# Designing a nanobody against a MarR family regulator

The target is a MarR family transcriptional regulator from Desulfovibrionales.

Target sequence: MLKPQDIVILLKLSLEPDRPWSYNQLAYELRMSASEVHKGIGRAEHAGLFNRQQKRPHRMALDEFLLHGVKYAFAPDLGPVTRGIPTAFSAPVVHCELSAREGEMDVYVWPFSEGNVRGIGLSPLYKSVPEAAVGDAGLYAALALLDAIRIGRVREKRLAERLLSEMLDRATT

Starting nanobody, numbered sequentially along the chain: EVQLVESGGGLVQTGDSLRLSCAASGSDSRIKDAAWFRQAPGKQRELVARVDSDDDTEYADFAKVRFTISRDTAKQTVYLQMSSLRPEDTAVYYCAVVISLRVYWGQGTQVTVSS

In silico complex, binder last:
């Protein structure tokens, strides 16, 4: 069964589809165990989201799941206001017209003790996300856009869907 | 900008020892996590040894007895002491470190162990 952390792995691989990788290297970069990465890729393959022969995600299937399925399969888990790493359109790595209207948007964060932004806590897809994202701007942007889709505010969701699809298209070009 | 410089590799004989060094420059932030990986021709890059921010270590099975990872926080340097080297240890060895939550990779140093 697909788990939320498998999406983190798939996004990491989708953003650099031609980059060689090993389970141990990917695990180190995502702050996951090699066993968890191996199991996650196995689950993703079983779900039809990962191509074993090409060692990369099935791009069109992943796009479909990210845009239409993830918000239902992995609904957002919101908590109290806390300190953390900003996500969704609060993330500094995301550039868009909505960010220009910042006074009208709620602030969302992944709870994280080393974070310096206060906002509505959103449980990350996996416990390692705050650390892995801060160190990888592309992954951070993709995860933040996915959180905006998961939160599901209409205008923000539509923009996030467009930006995330563009980001994944650019990676395959 | 953080740069990693690996050194200490080379051509040695079976049974020899080598000490690999990985020096980080370009940041005042401390190394929080460090690891050595290796990649032999035609094979995937594999973990050799890792040390976390609490100084807990993890070793691949082939390295548990013969290799030791350590670090010198004051020098921003990570070491891999390798002993009883075998031809199977021939590979490019890569340093990886975590500084300010970002993972940096060295360019690699060649270790070649002859019979």
């Amino acid at each position: 069964m697909l788990k939320p952390q498998d999406i983190v792995i798939l996004l990491k691989l989708s953003l650099e589809p031609d980059r060689p990788w090993s389970y141990n290297q990917l695990a180190y970069e995502l702050r996951m165990s090699a066993s968890e990465v191996h199991k996650g890729i196995g689950r993703a393959e079983h779900a039809g989201l990962f191509n074993r022969q090409q060692k990369r995600p099935h791009r069109m299937a992943l796009d479909e799941f990210l845009l239409h399925g993830v918000k239902y399969a992995f609904a957002p888990d919101l908590g109290p206001v806390t300190r953390g790493i900003p996500t969704a359109f609060s993330a500094p790595v995301v550039h868009c017209e909505l960010s220009a209207r910042e006074g009208e948007m709620d602030v969302y964060v992944w709870p994280f003790s080393e974070g310096n932004v206060r906002g509505i806590g959103l449980s990350p897809l996996y416990k390692s996300v705050p650390e892995a994202a801060v160190g990888d701007a592309g992954l951070y942007a993709a995860l933040a856009l996915l959180d905006a889709i998961r939160i599901g505010r209409v205008r923000e969701k539509r923009l996030a869907e467009r930006l995330l699809s563009e980001m994944l298209d650019r990676a395959t070009t | 900008e953080v740069q990693l410089v690996e050194s200490g590799g080379g051509l040695v004989q079976t049974g020899d020892s080598l000490r690999l060094s990985c020096a980080a420059s370009g940041s005042d932030s401390r190394i929080k996590d460090a690891a050595w990986f290796r990649q032999a021709p035609g094979k995937q890059r594999e973990l050799v040894a890792r040390v976390d921010s609490d100084d807990d270590t993890e070793y691949a099975d082939f390295a548990k007895v013969r290799f030791t990872i350590s670090r010198d926080t004051a020098k921003q340097t990570v070491y891999l002491q390798m002993s009883s080297l075998r031809p199977e240890d021939t590979a490019v060895y890569y340093c990886a470190v975590v500084i300010s939550l970002r993972v940096y990779w060295g360019q690699g140093t060649q270790v070649t162990v002859s019979s």

Nothing here is measured: every structure and every effect on binding is a model's prediction.

## CDR3 and its neighbours at target Y28 and R31

A34G+V103I scores below the starting nanobody, which remains the baseline. Originally, CDR1's A34 only grazes target Y28, while CDR3's V103 rests against it. The variant has no reliable placement on the target, so its contacts cannot explain the drop.

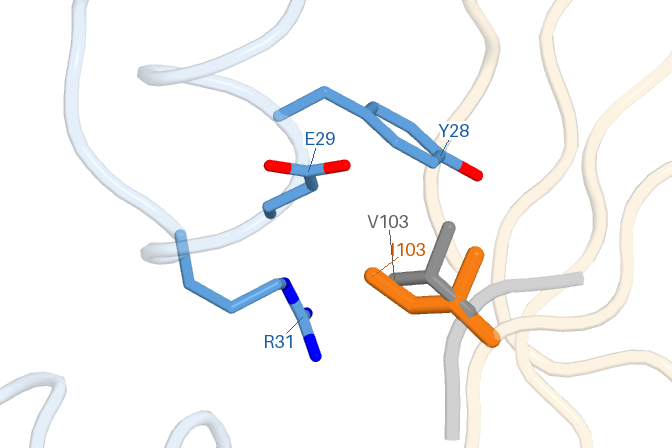
V103I beside target Y28, E29 and R31, with the old side chain gray, the new one orange and target residues blue. Dashes in these pictures mark polar contacts in a single prediction; the text goes by what most predictions agree on, which may be fewer bonds.

K32R+R102K+V103I scores far below the baseline. Binder K32, in CDR1, previously brushes target E114, and R102, in CDR3, lies against target G135. Every change preserves charge, yet the model finds no convincing complex, for reasons these contacts leave unclear.

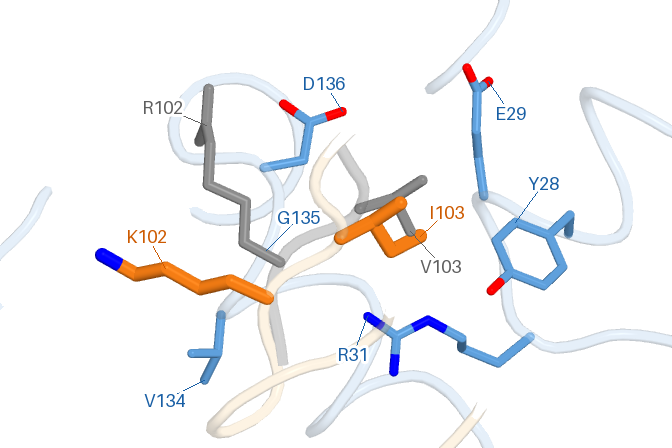
V103I and R102K with target Y28, E29, R31 and V134 to D136.

V98D+V103I scores above the baseline and replaces it. In CDR3, V98 offers only nonpolar contact to target Y28 and R31, whereas D98 forms a salt bridge with R31. I103 keeps the Y28 contact and also reaches R31. Pairing an acid with the arginine plausibly helps, though neither change is tested alone.

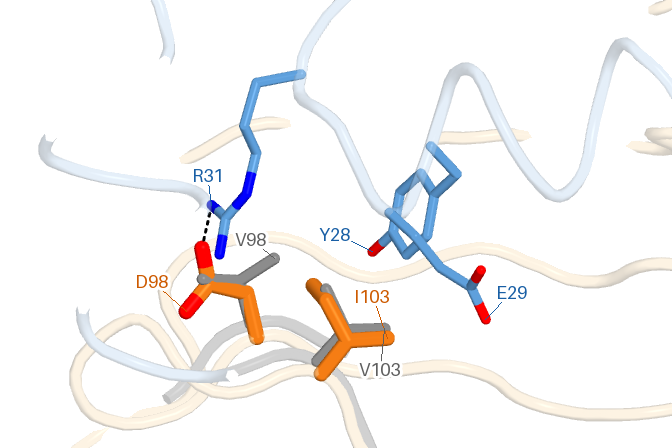
V103I and V98D near target Y28, E29 and R31.

With A35M+R50Q, the design scores far below the new baseline and cannot be placed reliably. Binder A35 and CDR2's R50 both lie against target Y28 beforehand. Methionine may crowd the ring, or glutamine may cover it less well than arginine.

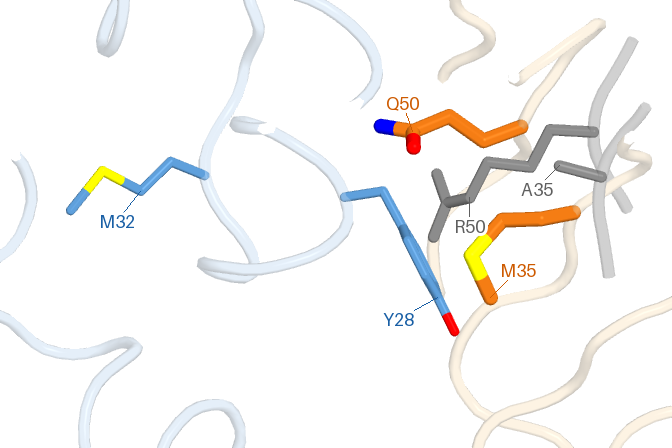
R50Q and A35M with target Y28 and M32.

L101F+I103R also scores far below the baseline. In CDR3, L101 hydrogen-bonds through its backbone to target R31 and touches F112, E131 and V134, while I103 contacts Y28 and R31. No dependable complex emerges. Repulsion between the new arginine and target R31 is one possible cause.

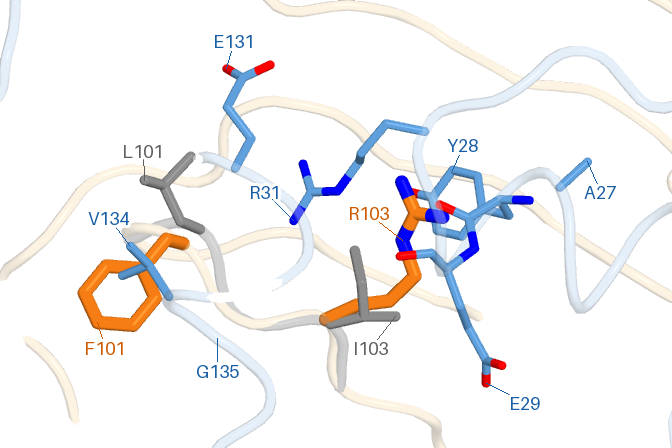
L101F and I103R, laid onto the earlier design's pose, with target A27, Y28, E29, R31, E131, V134 and G135.

The variant K32T+A34Q+D98G scores far below the baseline, with no trustworthy binding geometry. Binder K32 and A34 start with only glancing contacts, to target E131 and Y28 respectively. Glycine at 98 cannot bridge to target R31, which makes it the likeliest suspect.

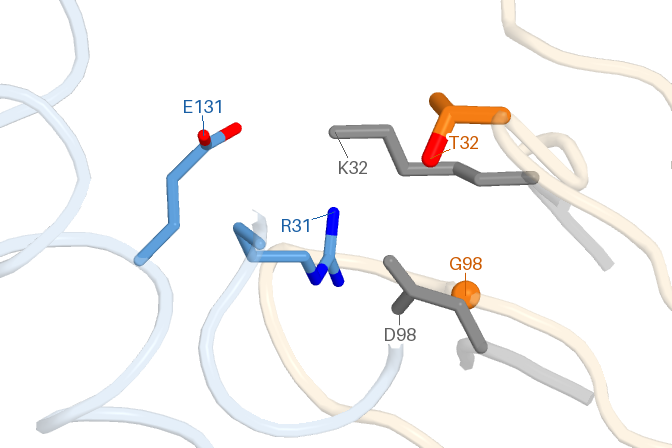
D98G and K32T with target R31 and E131.

D28T+S100R+I103V scores far below the baseline. Binder positions 28 (CDR1) and 100 (CDR3) make no lasting target contact before or after. The shorter V103 keeps target Y28 but trades R31 for E29, a small shift that does not readily explain so large a drop.

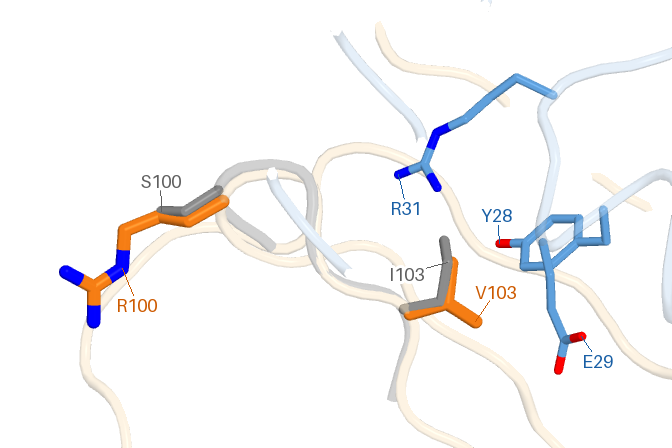
I103V and S100R with target Y28, E29 and R31.

For R50M+A96W+I103W, the design scores far below the baseline and its placement becomes uncertain. All three original residues touch target Y28, A96 doing so from the base of CDR3. Two tryptophans probably demand more room than the tyrosine's surroundings offer.

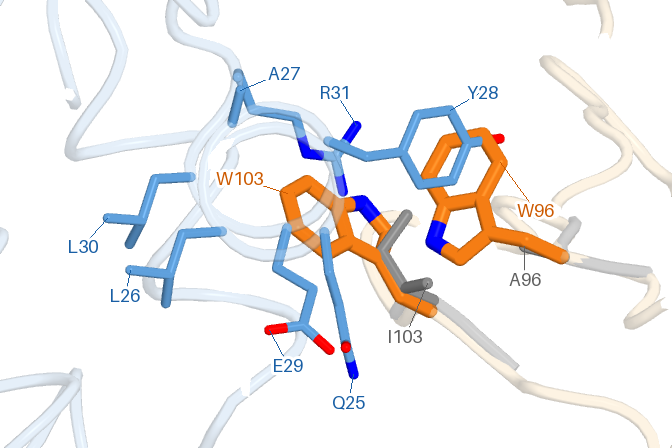
I103W and A96W, laid onto the earlier design's pose, with target Q25 to R31.

A34M+A96V+R102Y likewise scores far below the baseline. The two binder alanines sit by target Y28, and R102 meets target G135. Larger side chains near Y28 or the loss of the arginine could matter, but without a credible complex the cause stays open.

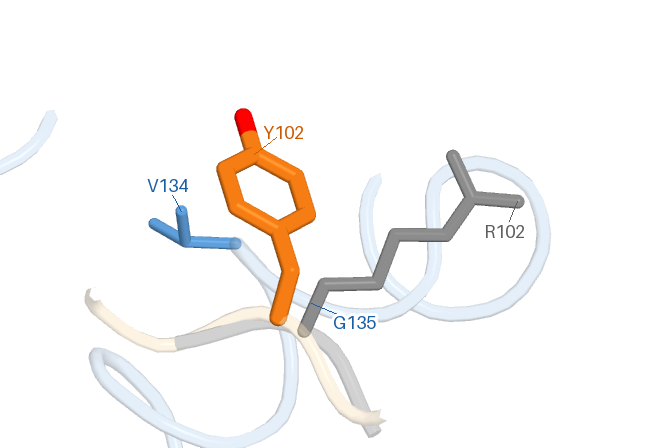
R102Y beside target V134 and G135.

## The patch around target E114 and E131

A34G+D54R+L101F scores above the baseline, and all three changes carry forward. Position 34 still only grazes target Y28, and CDR2's position 54 has no lasting contact either way. F101 preserves leucine's backbone hydrogen bond to target R31 and its contacts with F112, E131 and V134, and adds E114. Binder K32 now forms a salt bridge with E131.

The broader ring may fill this patch better, but the changes share the credit. A34G and L101F each appear earlier in a lower-scoring variant, so a combination's result is no verdict on each member.

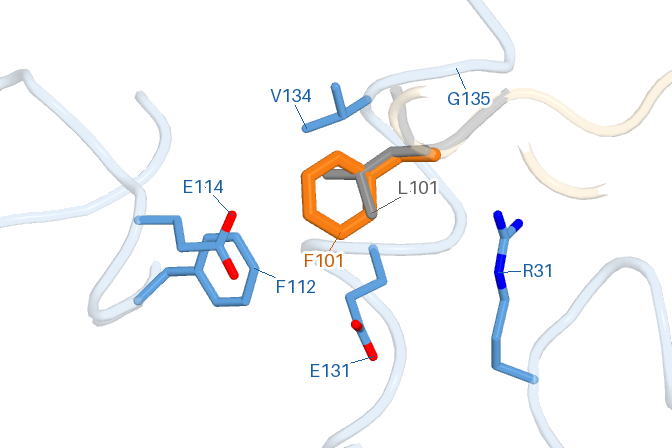
L101F among target R31, F112, E114, E131, V134 and G135.

K32R+S53D scores below this baseline. Arginine keeps the lysine's salt bridge to target E131, and CDR2's position 53 makes no lasting contact as serine or aspartate. Framework F37 loses its contact with target Q25, but the contacts do not identify which change is responsible.

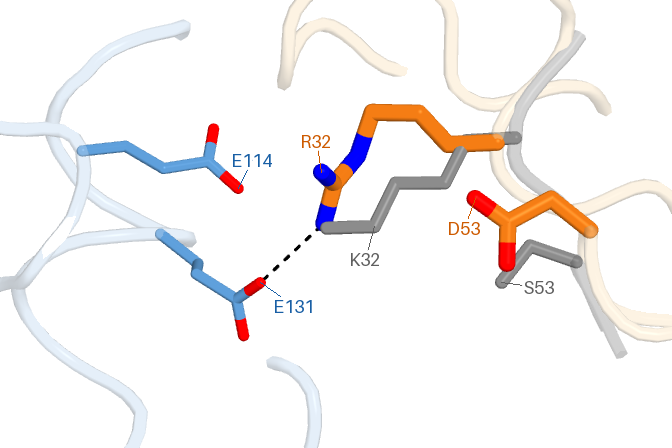
K32R and S53D with target E114 and E131.

K32Q+D98E+F101W scores far below the baseline, and the nanobody binds differently in the model. Q32 gives up the bridge to target E131 for a hydrogen bond to R56, and E98 pairs with R56 instead of R31. W101 leaves the F112 patch for a surface including target S14, P17 and R59. New contacts need not mean progress: here they seem to compensate poorly for the original site.

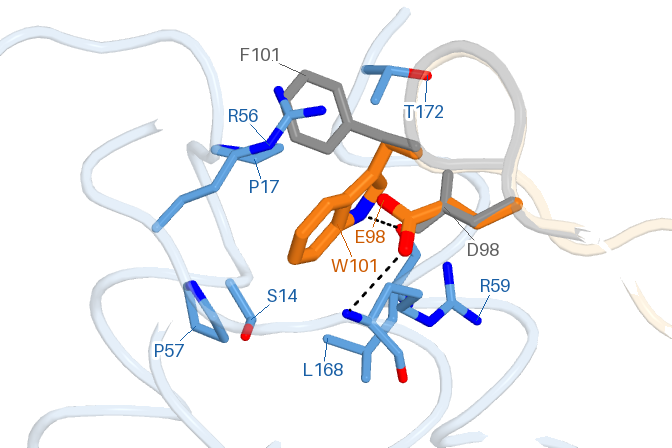
F101W and D98E, with the old binder laid onto the new pose, beside target S14, P17, R56, P57, R59, L168 and T172.

G34R+A96L+F101W scores far below the baseline, and the model settles on no clear arrangement. All three changes add bulk: at binder positions 34 and 96 by target Y28, and at 101 against the F112 patch. Crowding is a reasonable guess.

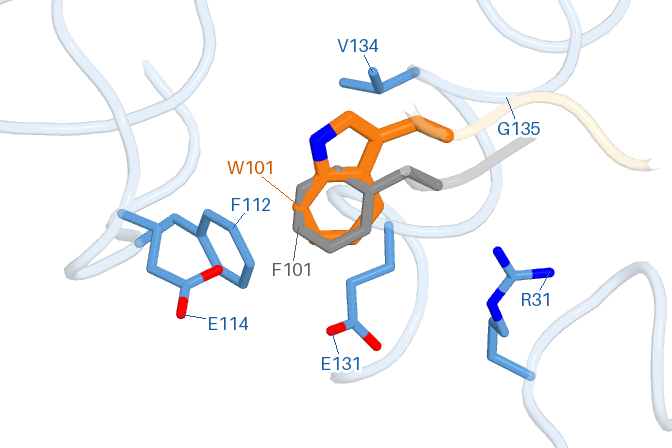
F101W with target R31, F112, E114, E131, V134 and G135.

## CDR1 between target Y28 and the glutamates

The pair K32S+D33P scores far below the baseline and has no reliable placement. Serine lacks the charge with which binder K32 bridges to target E131. Binder D33 lies against target Y28 and hydrogen-bonds to it through both side chain and backbone, whereas proline has neither a carboxylate nor a backbone NH.

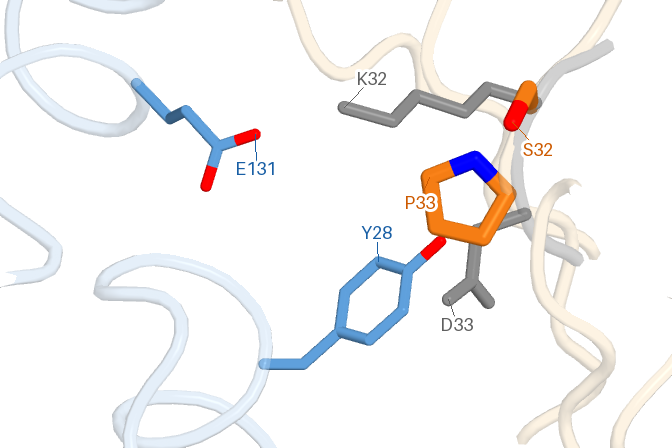
D33P and K32S with target Y28 and E131.

D33P+A96S scores far below the baseline too. P33 retains only a faint contact with target Y28, while S96 adds hydrogen bonds to it. Binder F101 gains a backbone hydrogen bond to target G135 and W105 reaches Y28, but Q44 loses target S22. Both proline variants fare poorly, suggesting that D33's bonds are hard to replace.

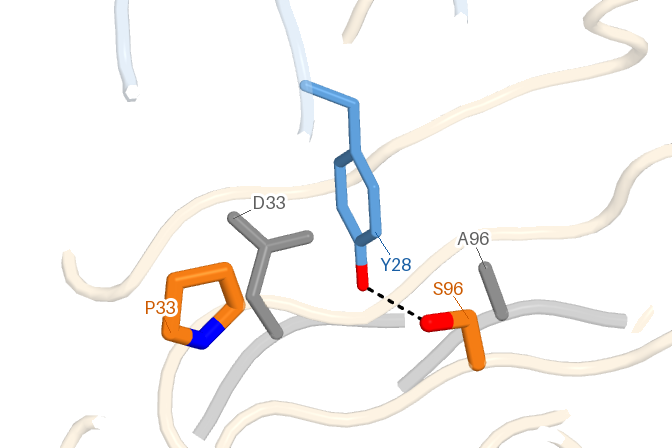
A96S and D33P around target Y28.

K32R alone scores above the baseline and is kept. Where lysine bridges only to target E131, arginine's broader charged group engages both E114 and E131, which probably explains the gain. The earlier drop with K32R+S53D therefore points to S53D, at least in that pairing.

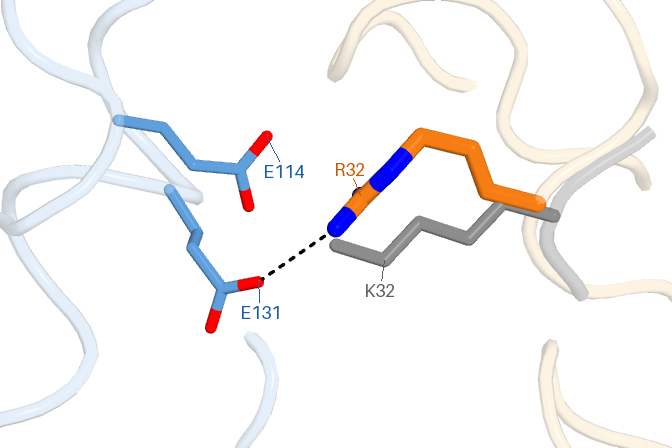
K32R with target E114 and E131.

## What the target asks of a binder

The best design carries K32R+A34G+D54R+V98D+L101F+V103I. It scores far above the starting nanobody, and its predicted interface is confident.

Final sequence: EVQLVESGGGLVQTGDSLRLSCAASGSDSRIRDGAWFRQAPGKQRELVARVDSRDDTEYADFAKVRFTISRDTAKQTVYLQMSSLRPEDTAVYYCAVDISFRIYWGQGTQVTVSS

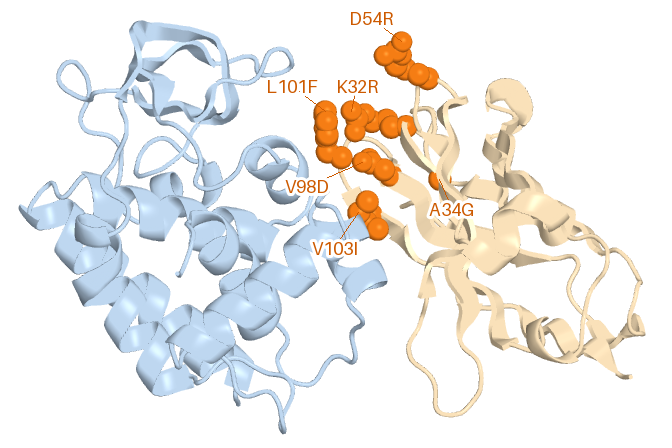
The final complex, with the target pale blue, the binder pale orange and side chains that differ from the start as orange spheres.

Target Y28 is the hub. The predictions favor surrounding it with a hydrogen-bonding D33, small A35 and A96, and hydrophobic F37 and I103. They also favor complementary charges: D98 for target R31, and R32 for target E114 and E131. F101 covers the patch around target F112 and V134, with R102 against G135. Only R32's benefit is shown in isolation.

The framework contributes throughout. Binder Q44 and R45 meet target S22, F37 and L47 touch N24, and W105 rests on Q25 and hydrogen-bonds to E29.

On the evidence of combined changes, the predictions disfavor added bulk around target Y28, proline at binder position 33, tryptophan at 101, arginine at 103, aspartate at 53, and losing the charge at 32 or 98.